Biochemist: The target is a bacterial ABM domain-containing protein, or possibly one domain of it: MSVCRITTLTMKSKKGADDMVQNYVSTAASKFPEAEQLLQIRADDTTVIAISLYEDYAAMERADAQRNQSIDTNNDIESVDKKVGTVELNHS

The starting binder is a 124-residue nanobody: QVQLVESGGGLVQPGGSLRLSCAASGFDFDKYGMNWVRQPPGKGLEWVSGIGAMVGIKVYADSVEGRFTIIRDNDKKMVYLQMTSLKTEDTAVYYCAKDKDGYTIDRYGWQWHEGQGTQVTVSS

Folding the sequences together gives this model.
């Protein structure tokens, strides 16, 4: 049963959000190879939402080190909020 | 309701060692990442270490990596922090905290439950 992590990032500036989106688009697939799906949503000038799906919570945990490093090394992040849960519907 | 009871603190000299314990109850311990956080005198809470629930991957703040070891025992519902090579800047009240949403380890996703904590004092 797939599981989902939703991360809401509030950036200190529009430039910080622009830079983070560009870097994520170019690198995320290689950095998170176990992800079944990666979405990044630009919600406004300073808010970026990352949605990732994994096969199970163990796969999600294995991605935590790379995710934590990416967040820890970005000086343009003002705040981080996270929610996780099971995927009850996945329609495409 | 979540209860986290910290113990094992004390007064030690620089270079000393100490093992902190955290007894957990009131939630499904096996499904939550667990963290240690600390509050130095006159400062806010500072994340120290976390351990995942599913695989048991351990993560540490740069300031303690190589000196501290986080351990969990799911059978006893316990979390430990083995501290070695203690420094005066490690002086703080130490708290354990569960991951806010479960299943992961995230230095940004822990939730403080306002327990008493356990005082660690490192002084010569």
């Amino acid at each position: 049963m797939s599981v989902c992590r939703i991360t809401t990032l509030t950036m200190k500036s529009k430039k910080g959000a622009d830079d983070m989106v560009q870097n994520y688009v170019s690198t995320a697939a290689s950095k998170f190879p176990e992800a079944e799906q990666l979405l990044q949503i630009r919600a406004d000038d300073t808010t970026v939402i990352a949605i990732s799906l994994y096969e199970d919570y163990a796969a999600m945990e294995r991605a935590d080190a790379q995710r934590n490093q990416s967040i820890d090394t970005n000086n343009d992040i003002e705040s981080v909020d996270k929610k996780v849960g099971t995927v009850e519907l996945n329609h495409s | 309701q979540v209860q986290l009871v910290e113990s094992g603190g004390g007064l030690v000299q620089p270079g000393g060692s100490l093992r902190l314990s955290c007894a957990a109850s009131g939630f499904d311990f096996d499904k939550y990442g667990m963290n240690w956080v600390r509050q130095p005198p006159g400062k806010g809470l500072e994340w120290v270490s976390g351990i995942g629930a599913m695989v048991g991957i351990k993560v540490y703040a740069d300031s303690v990596e190589g000196r501290f070891t986080i351990i969990r025992d799911n059978d006893k519902k316990m979390v430990y922090l083995q501290m070695t090579s203690l420094k005066t800047e490690d002086t703080a009240v130490y708290y354990c905290a569960k991951d806010k949403d479960g299943y992961t380890i995230d230095r940004y996703g822990w939730q403080w439950h306002e327990g008493q904590g356990t005082q660690v004092t490192v002084s010569s």

Where does it sit?

Structural biologist: Across a helical stretch of the target, from Y57 to D72, and strand residues including V80 to V84. The nanobody's CDR2 loop gathers around target E61, while CDR3 reaches both helix and strand. Numbering is sequential along each chain, with no antibody scheme. Every structure and outcome here is computed, and none is confirmed by experiment.

Biochemist: The first round pairs M54K with I105D. Binder M54 rests against target Y57 and A58, with a backbone hydrogen bond to E61; I105 touches target D64 and bonds through its backbone to D64 and N68. True or false: the variant would outperform its parent, the best design so far.

Structural biologist: False, it is predicted to underperform. No reliable pose emerges, but putting charges in place of two hydrophobic side chains may cost packing.

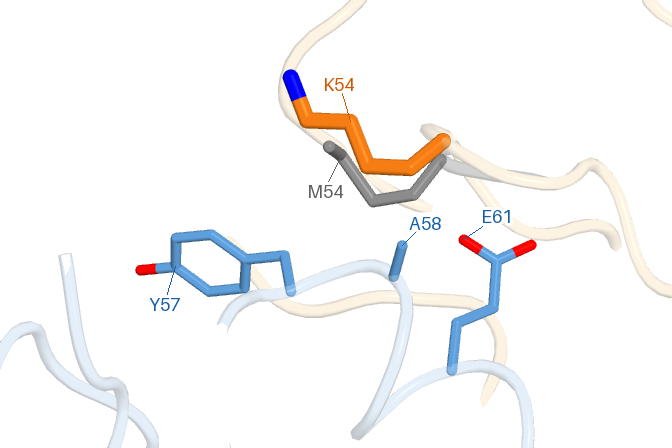
M54K beside target Y57, A58 and E61, with the old side chain gray, the new one orange and target residues blue. Dashes in these pictures mark polar contacts in a single prediction; a bond that most other predictions lack is treated as absent in the text.

Biochemist: Binder G102 just grazes target V84. Can G102P out-bind the parent?

Structural biologist: No, it falls short in the prediction, and its placement is uncertain. Proline restricts the backbone, which may not suit the loop with its present neighbours.

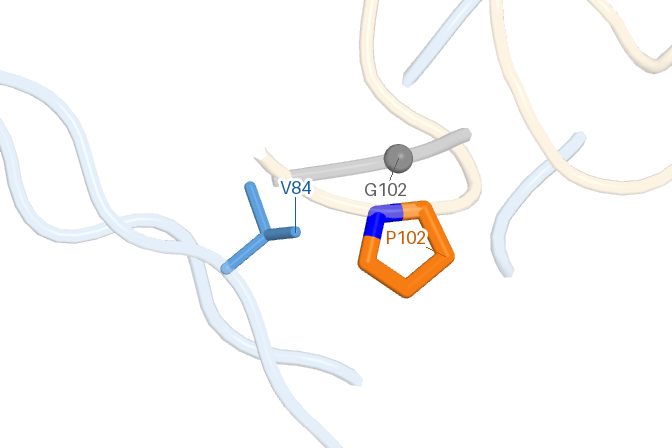
G102P laid onto the parent's pose, near target V84.

Biochemist: Next come G56K and D99V. Binder G56 makes a backbone hydrogen bond to target E61, and D99 a salt bridge to target K82. True or false: the nanobody no longer binds as well.

Structural biologist: True, it is expected to bind less well. Valine cannot keep that salt bridge, a plausible cost, though the lysine could also contribute.

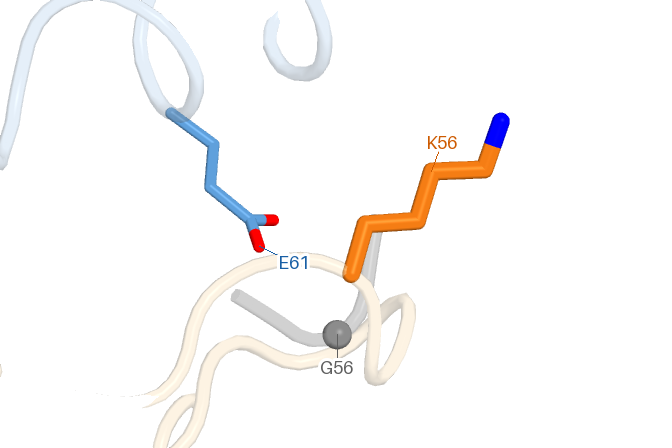
G56K laid onto the parent's pose, near target E61.

Biochemist: Binder M54 lies against target Y57 and A58, and V55 against A58 and E61. How do M54W and V55H change affinity?

Structural biologist: They probably lower it, according to the prediction. Two rings may be hard to fit against the helix, but there is no dependable pose to check.

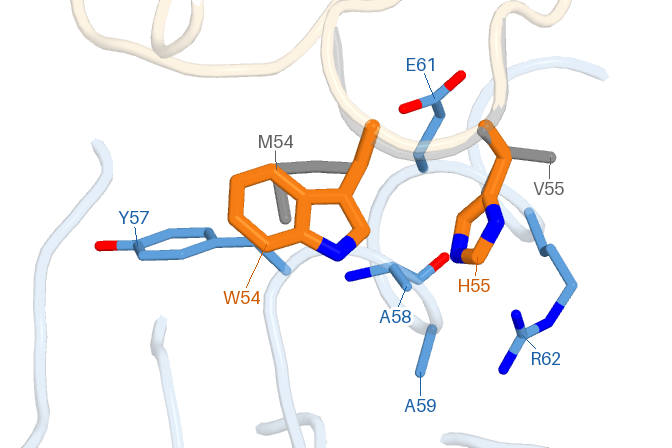
M54W and V55H on the parent's pose, with target Y57, A58, A59, E61 and R62.

Biochemist: V55R changes that same valine by target A58 and E61, while Y103M replaces a ring resting on target Y57. Would this pair outperform the parent?

Structural biologist: No, it is predicted to underperform, so the starting design stays. Its contacts are unclear. Arginine might pair with target E61, but nearby R62 could repel it.

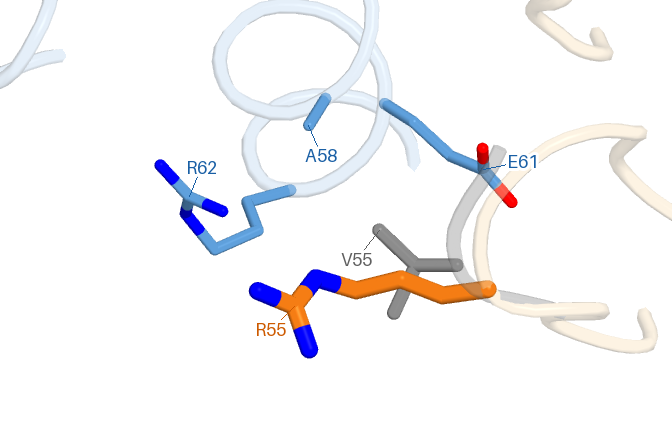
V55R with target A58, E61 and R62.

Biochemist: Binder I57 leans on target E61 and R62, with a backbone hydrogen bond to E61. Can I57L out-bind the parent?

Structural biologist: Yes, by a large predicted margin, and it becomes the parent. L57 keeps the bond and nestles against target E61, D64 and A65. Binder A53 gains a backbone bond to target E61 and V55 reaches target R62, although I105 and D106 lose some packing. Moving the side chain's branch outward probably lets CDR2 settle better on the helix.

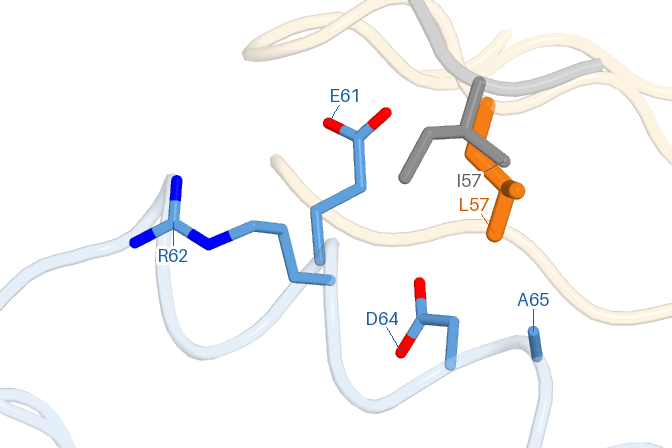
I57L with target E61, R62, D64 and A65.

Biochemist: Now G56K comes with R107G. Binder G56 bonds to target E61, and R107 lies against target D72 in a salt bridge. True or false: binding no longer matches the new parent's.

Structural biologist: True, predicted binding is far weaker. Glycine removes the charge pair and may loosen CDR3, but its effect cannot be separated from the lysine's.

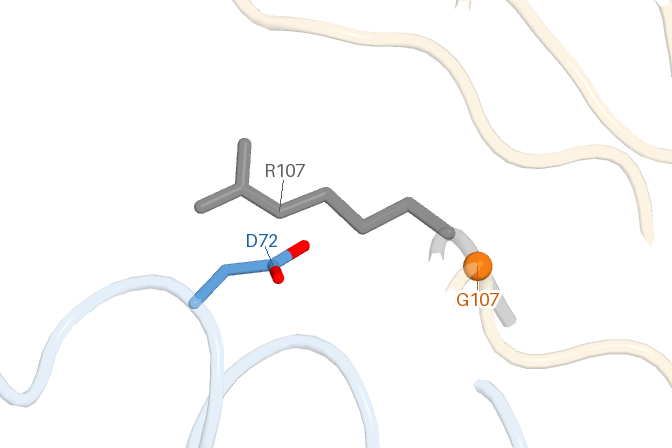
R107G with target D72.

Biochemist: Binder D101 sits against target K82 and K83. How does D101Q change affinity?

Structural biologist: It is expected to lower it sharply, and no convincing pose appears. This version of the loop may depend on a negative charge near those lysines.

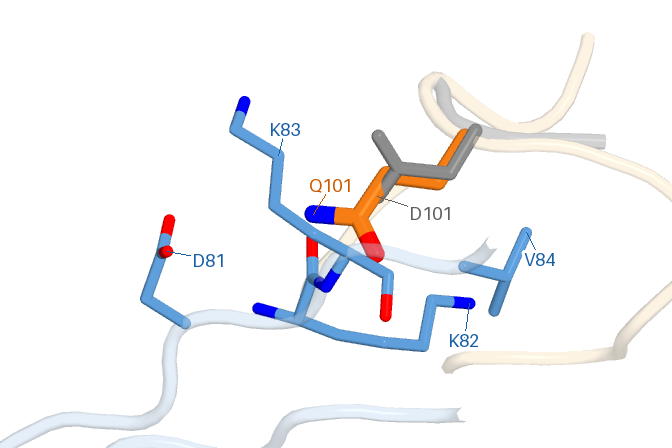
D101Q on the parent's pose, with target D81, K82, K83 and V84.

Biochemist: Take L57D with D106S. Binder L57 touches target E61, D64 and A65, while D106 forms salt bridges with target R67 and K82. True or false: this would outperform the parent.

Structural biologist: False, it is predicted to do far worse. Both are plausible culprits: one puts an acid beside two target acids, and the other removes an acid from its positive partners.

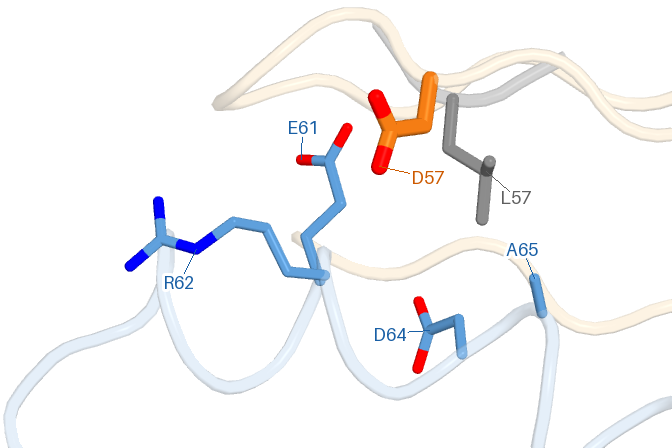
L57D with target E61, R62, D64 and A65.

Biochemist: L57F changes the same helix-facing leucine, and D99A replaces the aspartate paired with target K82. Can they together out-bind the parent?

Structural biologist: No, computed binding falls far short. The ring may be too bulky for the leucine's place, and alanine cannot form a salt bridge.

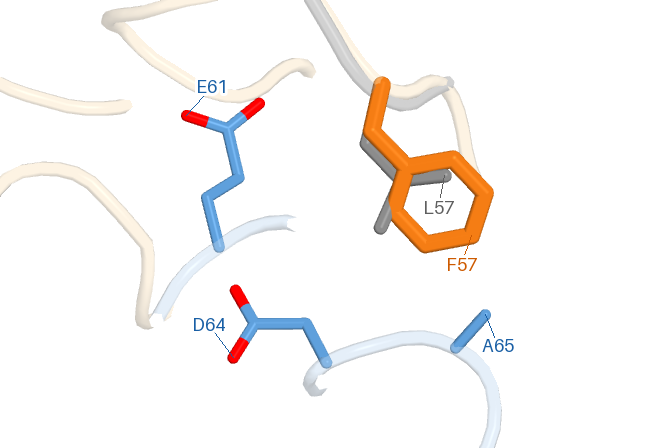
L57F on the parent's pose, with target E61, D64 and A65.

Biochemist: And L57T alone, at that contact with target E61, D64 and A65? Is it true that the nanobody no longer binds as well?

Structural biologist: True, modelled binding is much weaker. Threonine is shorter, more polar and, like isoleucine, branched next to the backbone, so it probably cannot reproduce leucine's fit.

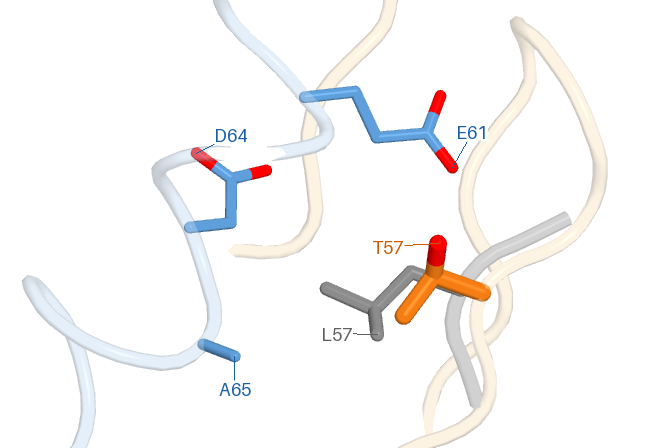
L57T on the parent's pose, with target E61, D64 and A65.

Biochemist: Binder M54 now covers target Y57, A58 and E61, and V55 covers A58, E61 and R62. Both backbones bond to E61. What do M54I and V55T do to affinity?

Structural biologist: The prediction is a steep drop, without a trustworthy pose. New branching at 54 or polarity at 55 could disturb the loop's hold on target E61.

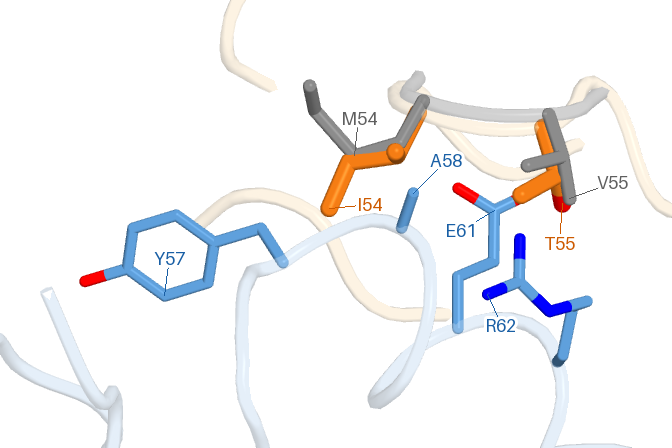
M54I and V55T on the parent's pose, with target Y57, A58, E61 and R62.

Biochemist: Consider Y103H with R107N. Binder Y103 contacts target Y57, and R107 pairs with target D72. True or false: the variant would beat the parent.

Structural biologist: False, it is expected to bind far less well. Asparagine lacks arginine's reach and charge, which may explain it, though histidine's share is unknown.

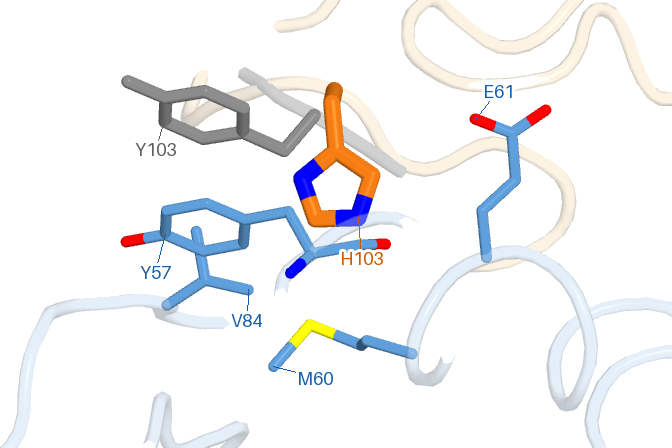
Y103H on the parent's pose, with target Y57, M60, E61 and V84.

Biochemist: Y103G alone removes the side chain resting on target Y57. Can it out-bind the parent?

Structural biologist: Yes, the prediction says it can, and it is carried forward. G103 only brushes target Y57, M60, E61 and D64, but binder D101 now touches target V84 and hydrogen-bonds to its backbone. Less bulk or more flexibility may let the loop approach the strand.

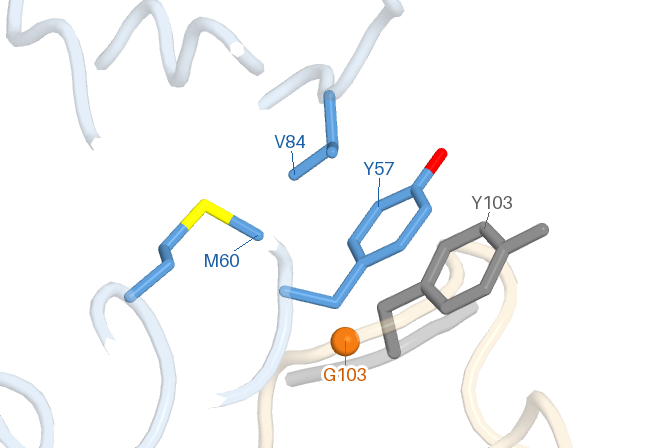
Y103G with target Y57, M60 and V84.

Biochemist: On that parent come D101Q and G102P. Binder D101 lies along target K82, K83 and V84, bonding to V84's backbone, and G102 skims target Y57 and V84. True or false: binding no longer measures up.

Structural biologist: True, it is predicted to be far weaker. With the pose uncertain, contacts offer no explanation, and neither replacement can be singled out.

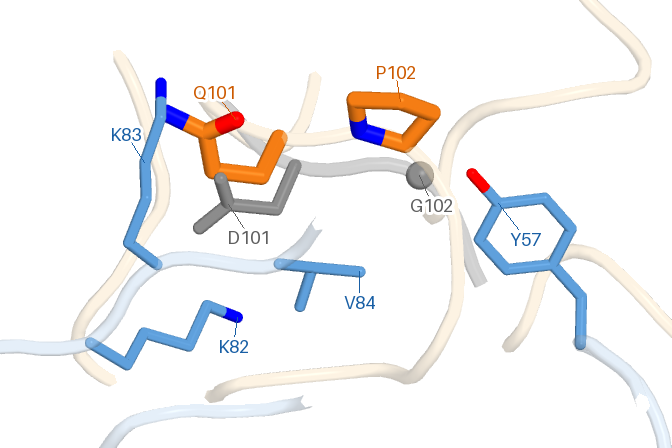
D101Q and G102P on the parent's pose, with target Y57, K82, K83 and V84.

Biochemist: Now D101Q is paired with K58T. Binder D101 has those same strand contacts, while binder K58 has no lasting contact with the target. How does affinity change?

Structural biologist: It probably rises, going by the prediction, and both replacements join the parent. Q101 keeps the aspartate's contacts and T58 makes no steady ones, so contacts do not explain the gain. Since D101Q alone hurt an earlier parent, its effect may depend on the surrounding sequence, or K58T may outweigh it.

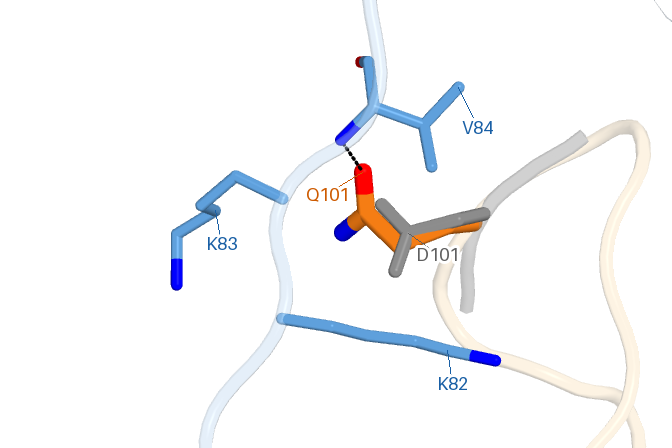
D101Q with target K82, K83 and V84.

Biochemist: Next are G56Y and G102P. Binder G56 has its backbone bond to target E61, and G102 lightly touches target Y57 and V84. True or false: this would outperform the parent.

Structural biologist: True, it is predicted to, and both are kept. Y56 retains the bond, and P102 presses against target Y57 and V84. Binder T104 gains a hydrogen bond to target R5 but loses its packing with V84, and binder V55 loses target A58. Proline appeared in two losing variants, so perhaps the altered surroundings now accommodate it, or the tyrosine supplies the gain.

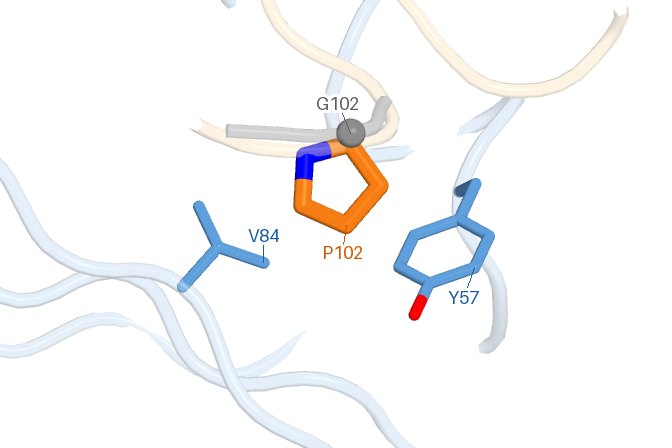
G102P with target Y57 and V84.

Biochemist: Binder I105 hydrogen-bonds through its backbone to target D64 and N68. Can I105Q out-bind the parent?

Structural biologist: No, it falls far short in predicted binding. Q105 keeps both bonds, yet binder D99 loses its salt bridge to target K82, Q101 its packing with K82, and P102 its packing with target V84. Isoleucine may help hold CDR3 in the shape that reaches the strand.

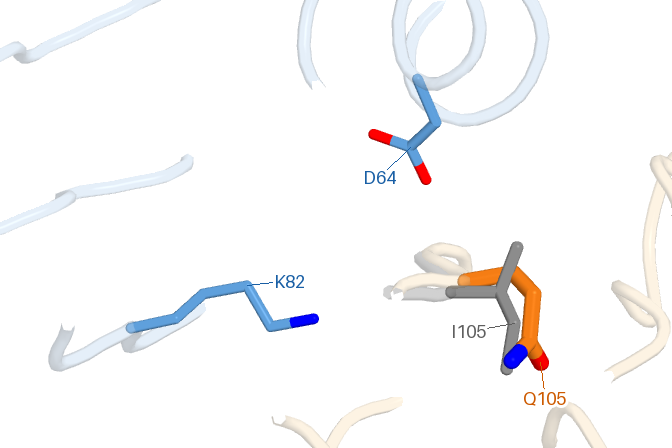
I105Q with target D64 and K82.

Biochemist: Which design comes out best overall?

Structural biologist: The one carrying G56Y, I57L, K58T, D101Q, G102P and Y103G. It is predicted to bind far better than the start, with a confidently modelled interface. Its sequence is: QVQLVESGGGLVQPGGSLRLSCAASGFDFDKYGMNWVRQPPGKGLEWVSGIGAMVYLTVYADSVEGRFTIIRDNDKKMVYLQMTSLKTEDTAVYYCAKDKQPGTIDRYGWQWHEGQGTQVTVSS

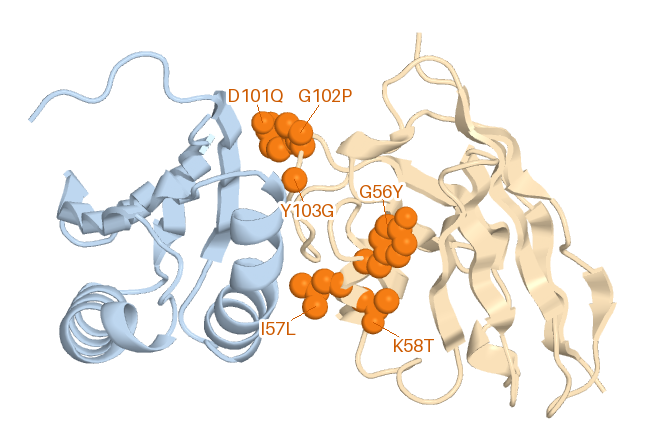
The whole final complex, with the target pale blue, the binder pale orange and side chains that differ from the start as orange spheres.

Biochemist: So what does this target want from a binder?

Structural biologist: On the helix, the predictions favor a CDR2 whose backbone, from 53 to 57, hydrogen-bonds to target E61. Leucine at binder 57 is the clearest side-chain preference, well ahead of isoleucine or threonine. Binder M54 and V55 supply hydrophobic packing, and every paired replacement involving them loses ground.

In CDR3, they favor glycine over tyrosine at 103 and isoleucine over glutamine at 105, probably for the loop's shape. The best design also matches charges, with binder D99 facing target K82, D106 facing R67 and K82, and R107 facing D72, although those positions change only in paired replacements. Binder T104 hydrogen-bonds to target R5, D64 and K82, and the ring of Y108 covers target I71 and V80.

The predictions argue against removing those charges or making binder 54, 55, 57 or 105 polar. Glutamine at 101 and proline at 102 fit along the strand in the best design, but each loses alone in an earlier parent, so they are favored only in combination with the other replacements.